User: A methionine sits just ahead of two acidic residues in a loop of my target, a UBC core domain-containing protein from Mycosphaerellaceae. I have a nanobody design for that surface.

Target: MAQQRLTKELHDIESNPPKGISAAVMDEDVFEWLAKIEGAPGGQNYDLSLHMPKDYPSSPPKIGLVTKVKHSKVDANGAIDLEVLTKEGWRQSGTVRDVLEEIRDMLRG

Starting nanobody: EVQLVESGGGVVQPGGSLRLSCVASRITSNFSSMAWYRQTPGNQRDWLATIFGNGNEMYADSVKGRFTVSRDNAKNTVYLQMNSLRPEDTALYYCRDNGRGYWGQGTLVTVSS

Modelled complex:
């Protein structure tokens, strides 16, 4: 279930990518992804690592910034302070695409 | 069925350069990401670089600034340009079609005086 869902989500992102967002699997299974978020023109780009729980979509993806940034919602280890990434704020109808778009919007501003 | 064939490996002195190629046996979608890995004996494969479907690139810290991934979709080929090579870059290098999960057979790079 989780693997089939994540395979479909990845295919949808690859075939119809959100503006400024790229995603790909990092490893041999679909639970480890890499993503890149483009910043504003002339600005910084952001690399992310994603770790999907085995019970996805029951639990939210675990997403962290690999790129070091100074941002009020990002800690020194790259952890992102967004409610959508918490158990309480996550809904099973959510997608990795939606979360990545929310992170992009947070980073842009 | 997709087969990936890596080439361009060889023996090079420290500080040298090599360009690896990875050719797919049939057309890979412009949207599929491709990645490069390397492996030394007794160790797991290390991720090096990914080129995304839209042409964005991502690199492991160990190769940033020295390696460049690129693709030529007309030739179904992904390249890895390796500059400023070091003895620790000695490894078997693999490409991977991340969308389909295929691996190549590898090409050996030896960096030695």
């Amino acid at each position: 279930m989780a693997q089939q869902r994540l395979t479909k989500e990845l295919h949808d992102i690859e075939s119809n990518p959100p503006k400024g967002i790229s995603a790909a699997v990092m490893d041999e299974d679909v639970f480890e992804w890499l993503a890149k978020i483009e910043g504003a023109p002339g600005g910084q780009n952001y690399d992310l690592s994603l770790h999907m729980p085995k019970d996805y979509p029951s639990s939210p993806p675990k997403i962290g910034l690999v790129t070091k940034v100074k941002h009020s919602k990002v800690d020194a280890n790259g952890a992102i302070d967004l409610e959508v990434l918490t158990k309480e704020g996550w809904r099973q109808s959510g997608t990795v695409r939606d979360v990545l778009e929310e992170i992009r919007d947070m980073l842009r501003g | 069925e997709v087969q990936l064939v890596e080439s361009g490996g060889g023996v090079v002195q420290p500080g040298g350069s090599l360009r690896l190629s990875c050719v797919a046996s049939r057309i890979t979608s412009n949207f599929s990401s491709m990645a490069w890995y390397r492996q030394t004996p007794g160790n797991q494969r290390d991720w090096l670089a990914t080129i995304f479907g839209n042409g964005n690139e991502m690199y492991a810290d160990s190769v940033k600034g020295r390696f460049t991934v690129s693709r030529d979709n007309a030739k179904n080929t992904v390249y890895l340009q390796m500059n400023s090579l070091r003895p620790e870059d000695t490894a078997l290098y693999y490409c991977r079609d991340n969308g389909r999960g295929y691996w190549g057979q590898g090409t050996l790079v030896t960096v030695s005086s």

Model: Every structure and outcome here comes from computation, with no experiment to confirm it. Numbering is sequential along each chain, not by an antibody scheme. The target offers a helix carrying Glu14, strands including Ser22 to Val25 and Leu34 to Lys36, and your loop, Met26 to Glu28.

User: In the binder's CDR1, Phe31 rests on target Glu14 and Ser15, and Ser33 grazes Glu14 and Ala24. In CDR3, Arg96 lies against target Glu28. If we make Phe31Gly + Ser33Lys + Arg96Lys, do we lose predicted affinity?

Model: Yes, predicted affinity falls sharply, and no reliable pose emerges. Glycine gives up the ring's packing and lysine may crowd position 33, but the causes cannot be separated. The starting design remains the running best.

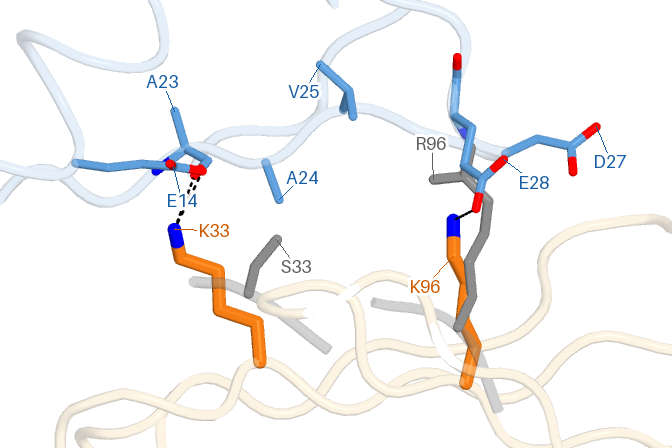
Ser33Lys and Arg96Lys near target Glu14, Ala24 and Glu28, with old side chains gray, new ones orange and target residues blue. These views use one predicted model apiece and draw its polar contacts as dashes; the text counts only contacts that most of the models share.

User: Binder Ser32 brushes target Glu14, while Phe52 in CDR2 covers target Ser22, Ala23, Ala24, Leu34 and Ala35. What does Ser32Lys + Phe52Leu do to predicted affinity?

Model: It lowers it greatly in the model, leaving no trustworthy complex. Small target side chains present a shallow surface, which a flat ring probably covers better than leucine does.

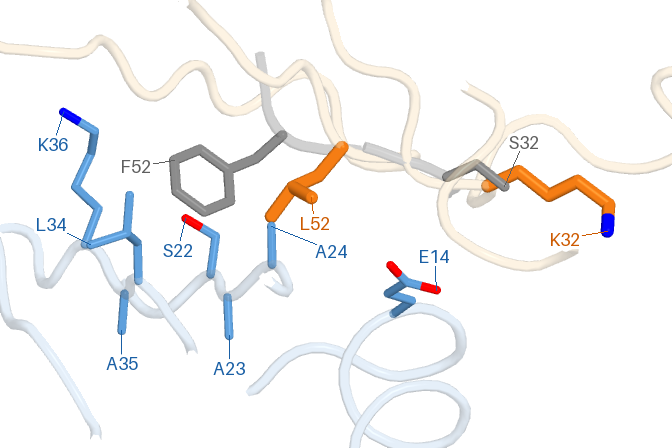
Phe52Leu and Ser32Lys with target Glu14, Ser22 to Ala24 and Leu34.

User: Binder Thr50 in CDR2 just reaches target Ala24 and Leu34. Paired with the same change at 32, is Ser32Lys + Thr50Phe neutral for predicted binding?

Model: No, it is predicted to be very detrimental, with no dependable pose. Position 50 may lack room for a ring, although Ser32Lys, shared with the previous variant, could explain both losses.

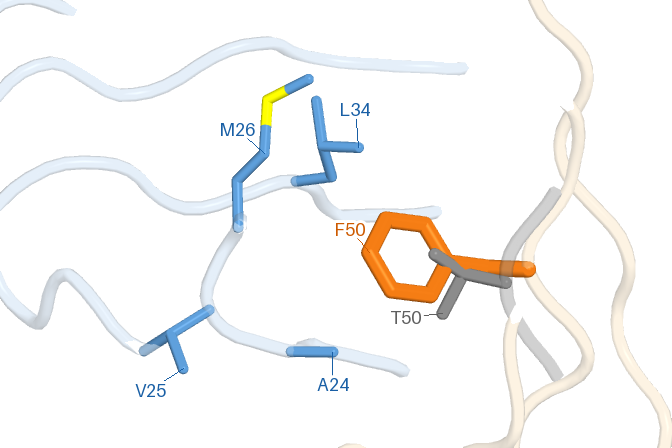
Thr50Phe beside target Ala24, Met26 and Leu34.

User: Near Phe52's patch, binder Asn56 hydrogen-bonds to target Ser22 and Glu38 and leans on Lys36. My colleague expects Phe52Leu + Asn56Asp to bind more poorly than the running best. Is that so?

Model: The prediction agrees, by a wide margin, and the pose is uncertain. Besides the missing ring, aspartate loses the amide's donor group and could repel target Glu38.

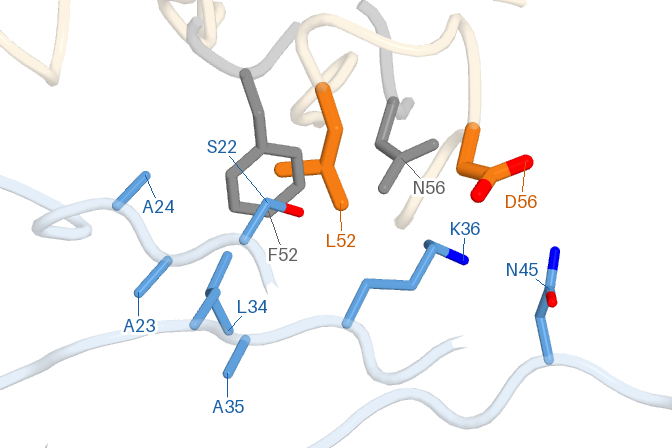
Phe52Leu and Asn56Asp with target Ser22, Ala24, Leu34 and Lys36.

User: Binder Met58 in CDR2 stretches across target Leu34, Ala35, Lys36 and Asp47, whereas Ser33 makes only glancing contact. Up, down or flat: where does Ser33Leu + Met58Ile send predicted binding?

Model: Far down, with no credible docking predicted. Branched isoleucine may lack methionine's reach, or leucine may be too greasy beside target Glu14. The starting design stands.

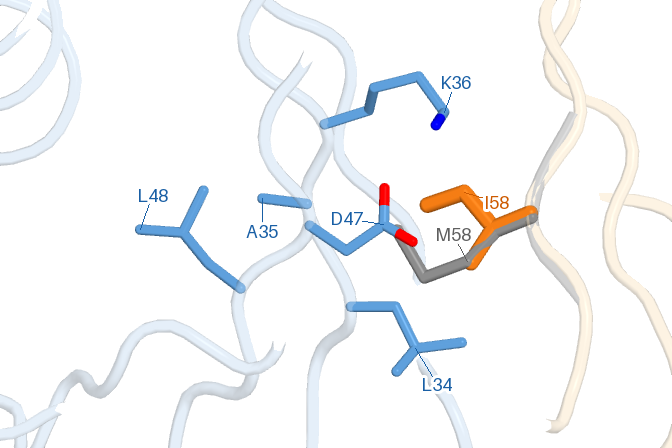
Met58Ile, overlaid on the earlier pose, with target Leu34, Lys36 and Asp47.

User: Return to binder Phe31, on target Glu14 and Ser15, and Arg96, on Glu28. Does Phe31His + Arg96Asn cost predicted affinity?

Model: No, predicted affinity rises, making this the running best. His31 packs against target Glu14 and Asn96 hydrogen-bonds to Glu28, so both polar groups plausibly suit their acidic neighbors. There are losses too: binder Tyr37's hydrogen bond to the target Met26 backbone, Arg45's salt bridge to Glu28 and Phe52's contact with Leu34.

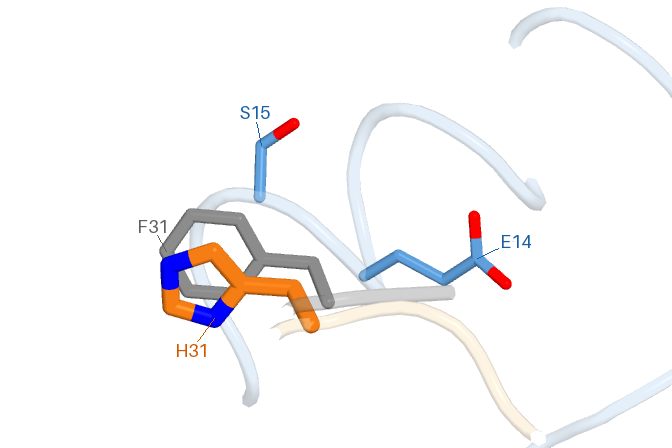
Phe31His beside target Glu14 and Ser15.

User: Binder Phe52 now covers target Ser22 to Ala24, and Asn56 still bonds to Ser22 and Glu38. How does Phe52Tyr + Asn56Leu affect modelled affinity?

Model: Modelled affinity drops steeply, and the binder finds no convincing position. Tyrosine's hydroxyl may not fit, or leucine may sit badly among the polar target residues.

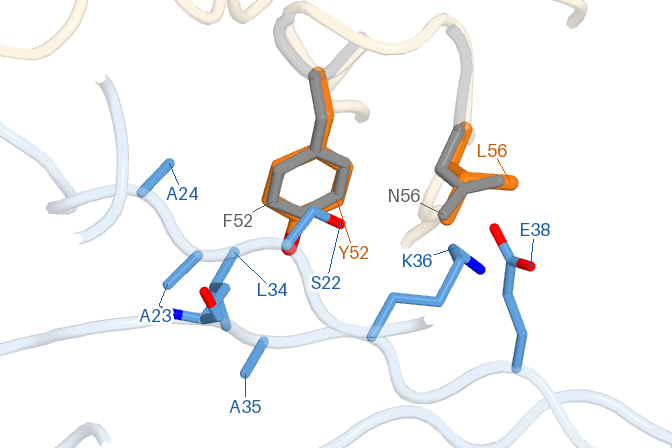
Phe52Tyr and Asn56Leu with target Ser22, Ala24, Lys36 and Glu38.

User: In CDR3, Asn98 skims target Ala24 and Val25, and Gly99 skims Glu28. Is Asn98Thr + Gly99Leu neutral in the prediction?

Model: No, it is predicted to be beneficial, and both changes carry forward. Leu99 packs on the target helix at Leu10, His11 and Glu14, Thr98 lightly touches Glu14, Ala24 and Val25, and binder Phe52 regains Leu34. Covering more of the helix is the likeliest benefit, though leucine's share is not isolated.

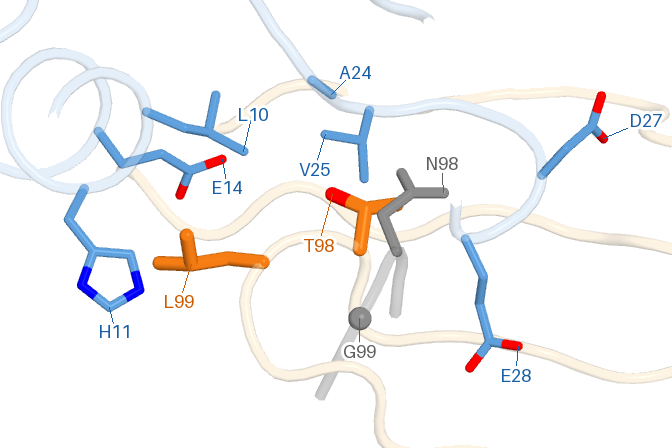
Asn98Thr and Gly99Leu with target Leu10, His11, Glu14 and Val25.

User: Binder Phe52 lies on target Ser22 to Ala24 and Leu34, and Met58 on Leu34 and Asp47. Would my colleague be justified in expecting weaker binding from Phe52Gln + Met58Arg?

Model: Yes, predicted binding is much weaker, without a settled pose. Arginine could in principle pair with target Asp47, but both changes put polar groups by Leu34, probably spoiling a hydrophobic patch.

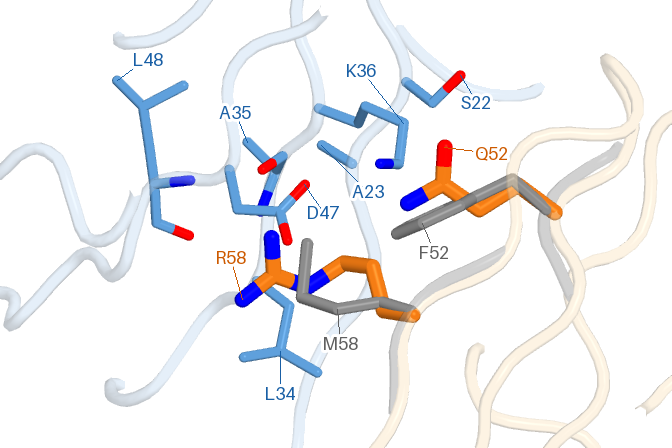
Phe52Gln and Met58Arg on the earlier pose, with target Ser22, Leu34 and Asp47.

User: Binder Phe52 holds that strand patch, Leu99 holds the helix, and Gly101 grazes target Glu28. Is predicted binding up, down or flat with Phe52His + Leu99Gly + Gly101Asp?

Model: Down heavily in the prediction, with no reliable complex. The ring becomes smaller and more polar, the leucine packing goes, and an acid arrives near target Glu28. Any of these could contribute.

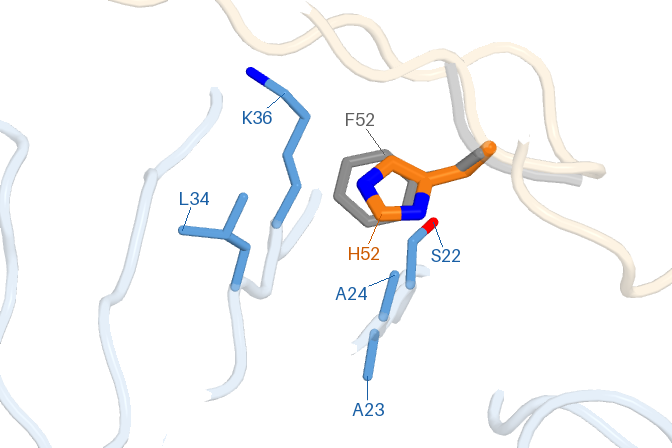
Phe52His on the earlier pose, with target Ser22 to Ala24 and Leu34.

User: Take binder Phe52 on the strands and Leu99 on target Leu10, His11 and Glu14 again. Do we lose predicted affinity with Phe52Tyr + Leu99Lys?

Model: Yes, a large loss is predicted, and the placement is unresolved. Lysine might have suited target Glu14, so suspicion falls on tyrosine, now present in two poor variants, though never alone.

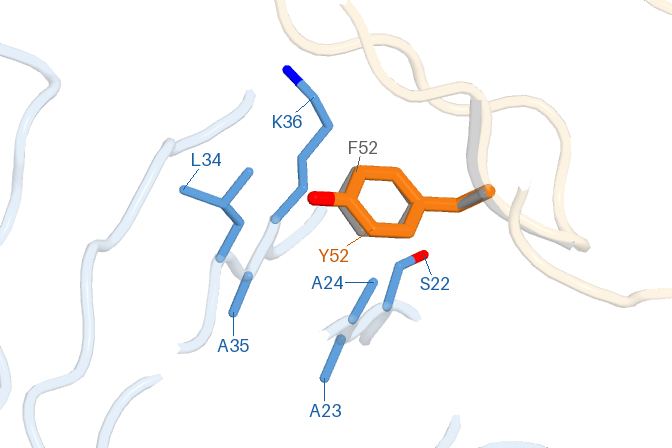
Phe52Tyr on the earlier pose, with target Ala23, Ala24, Leu34 and Lys36.

User: Binder His31 now only brushes target Glu14, while Leu99 keeps its helix contacts. What does His31Phe + Leu99Arg do to predicted affinity?

Model: Nothing meaningful; predicted affinity holds steady, and the running best keeps His31 and Leu99. Phe31 also just brushes target Glu14. Arg99 hydrogen-bonds to His11 and both packs and forms a salt bridge with Glu14, apparently trading some hydrophobic contact for polar bonds of similar worth.

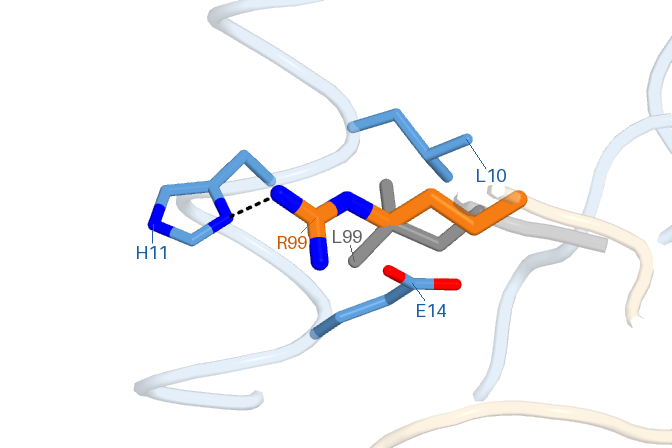
Leu99Arg against target Leu10, His11 and Glu14.

User: Binder Ser33 now hydrogen-bonds to target Glu14, and Gly101 scarcely meets Glu28. Is Ser33Asn + Gly101Asn neutral for modelled binding?

Model: No, modelled binding improves, and this becomes the running best. Asn33 bonds to the target Ala23 backbone and packs on Ala24, while Asn101 bonds to and rests on Glu28. Binder Arg45 and Arg100 gain salt bridges to Glu28 and Glu14 respectively, and Met58 reaches Lys36, although Phe52 loses Leu34. Compact amides seem to supply donors without crowding.

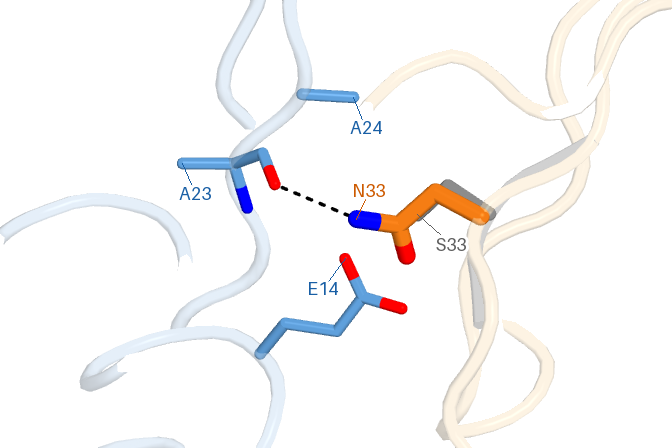
Ser33Asn beside target Glu14, Ala23 and Ala24.

User: Binder Thr50 grazes target Ala24 and Leu34, Asn56 bonds to Ser22 and Glu38 and packs on Lys36, and Asn96 now has no consistent partner. Does Thr50Val + Asn56Gly + Asn96Arg bind more poorly, as my colleague predicts?

Model: No, it is predicted to bind more strongly, and all three changes are kept. Val50 retains the light contacts, Gly56 merely brushes target Lys36, and Arg96 bonds to the Asp27 backbone. Binder Asn33 and Thr98 gain hydrogen bonds to Glu14, Tyr37 shifts from Asp27 to the Met26 backbone, and Met58 loses Ala35. Valine may suit its nonpolar neighbors, and Asn56's bonds appear dispensable, but the credit cannot be divided.

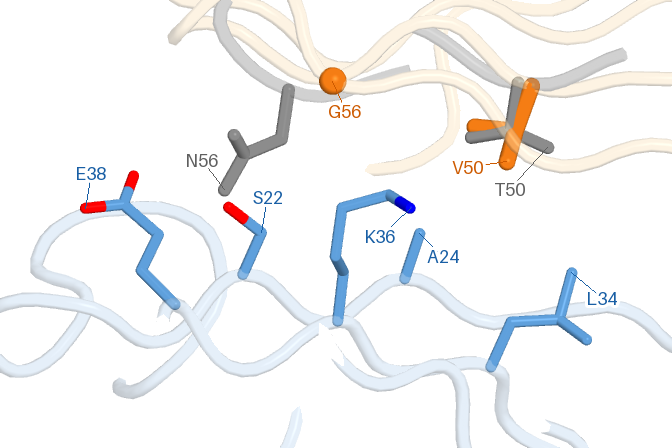
Asn56Gly and Thr50Val with target Ser22, Ala24, Leu34, Lys36 and Glu38.

User: Binder Asn54 in CDR2 bonds to target Ser22 and Glu38. Leu99 packs on His11, Glu14 and Ser15, with a backbone bond to Glu14. Up, down or flat for predicted binding with Asn54Arg + Leu99Asn?

Model: Sharply down, with no believable pose predicted. Arginine may overshoot Asn54's partners, and asparagine probably covers the helix less well than leucine or arginine.

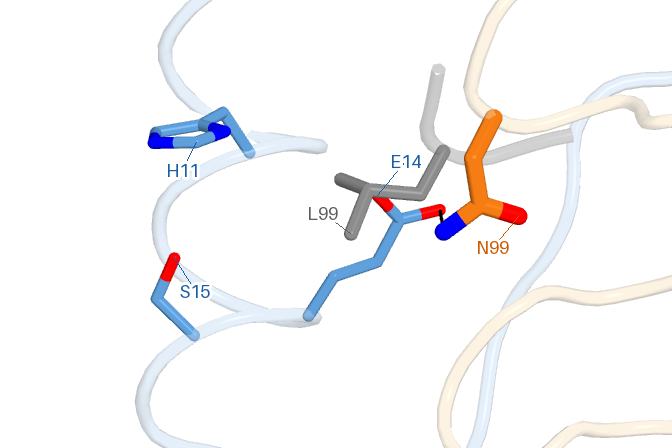
Leu99Asn beside target His11, Glu14 and Ser15.

User: Binder Arg96 bonds to the target Asp27 backbone, and Thr98 bonds to Glu14 and rests on Val25. If we make Arg96Pro + Thr98Arg, is predicted affinity lost?

Model: Yes, predicted affinity falls a long way, and no pose is secure. Proline cannot donate a hydrogen bond and may distort CDR3, while arginine may be too large for position 98.

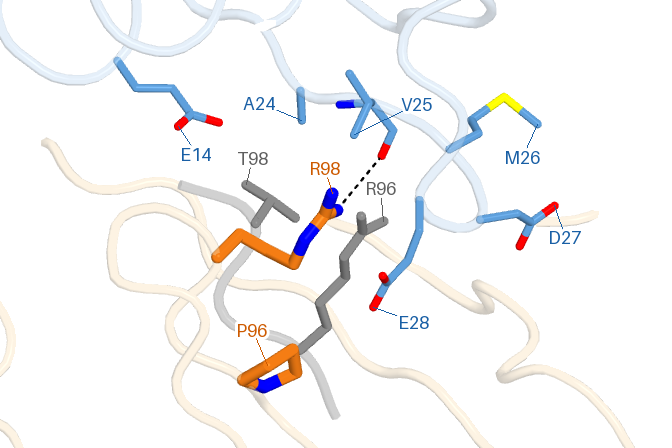
Thr98Arg and Arg96Pro with target Glu14, Val25, Asp27 and Glu28.

User: Binder Ser29 and Asn30 in CDR1 and Arg100 in CDR3 make no lasting target contact in the running best. What does Ser29Ile + Asn30Ser + Arg100Asn do to predicted affinity?

Model: It lowers predicted affinity greatly, although the new residues stay clear of the target too. Binder Asn33 and Phe52 lose their packing on target Ala24 and Arg45 loses its salt bridge, while Val50 gains Met26 and Met58 gains Lys36. These shifts hardly explain so large a drop; altered loop shape or reduced positive charge might.

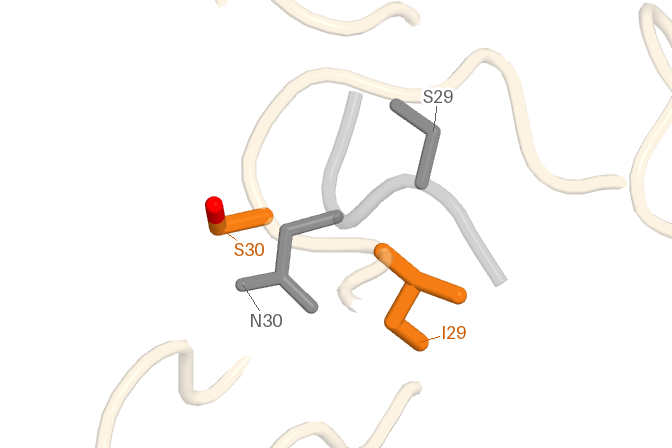
Ser29Ile and Asn30Ser, with no target residue near enough to be drawn.

User: Which design comes out best, and what does this target want?

Model: The best carries Phe31His + Ser33Asn + Thr50Val + Asn56Gly + Asn98Thr + Gly99Leu + Gly101Asn, with Arg96 restored. It is predicted to bind far better than the start, through a confidently modelled interface.

Its sequence: EVQLVESGGGVVQPGGSLRLSCVASRITSNHSNMAWYRQTPGNQRDWLAVIFGNGGEMYADSVKGRFTVSRDNAKNTVYLQMNSLRPEDTALYYCRDTLRNYWGQGTLVTVSS

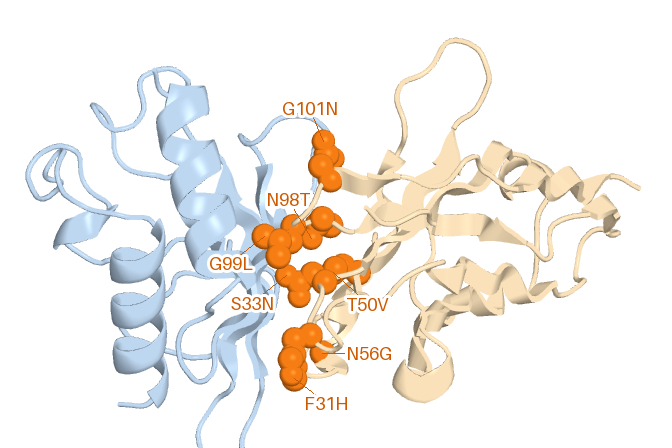
The whole final complex, target pale blue and binder pale orange, with side chains that differ from the start as orange spheres.

The predictions favor hydrophobic cover on the strands: binder Phe52 over target Ser22 to Ala24, Met58 on Leu34, and framework Trp47 on Met26 and Leu34. On the helix they favor leucine at binder position 99, with arginine a plausible substitute.

Around this packing, they favor hydrogen-bond donors. Binder Asn33 and Thr98 serve target Glu14, Asn54 serves Ser22 and Glu38, and Tyr37 and Arg96 meet the loop's backbone. Framework Arg45 and Trp103 engage target Glu28, and the backbone of binder Glu57 bonds to Lys36.

They disfavor replacing Phe52, since every variant with leucine, tyrosine, glutamine or histidine there fares far worse. They also caution against replacing Met58, adding bulk at binder positions 33, 50, 54 or 98, placing acids near the target's glutamates, and treating noncontacting loop residues as free to change. Every variant combines several changes, so these preferences remain inferences.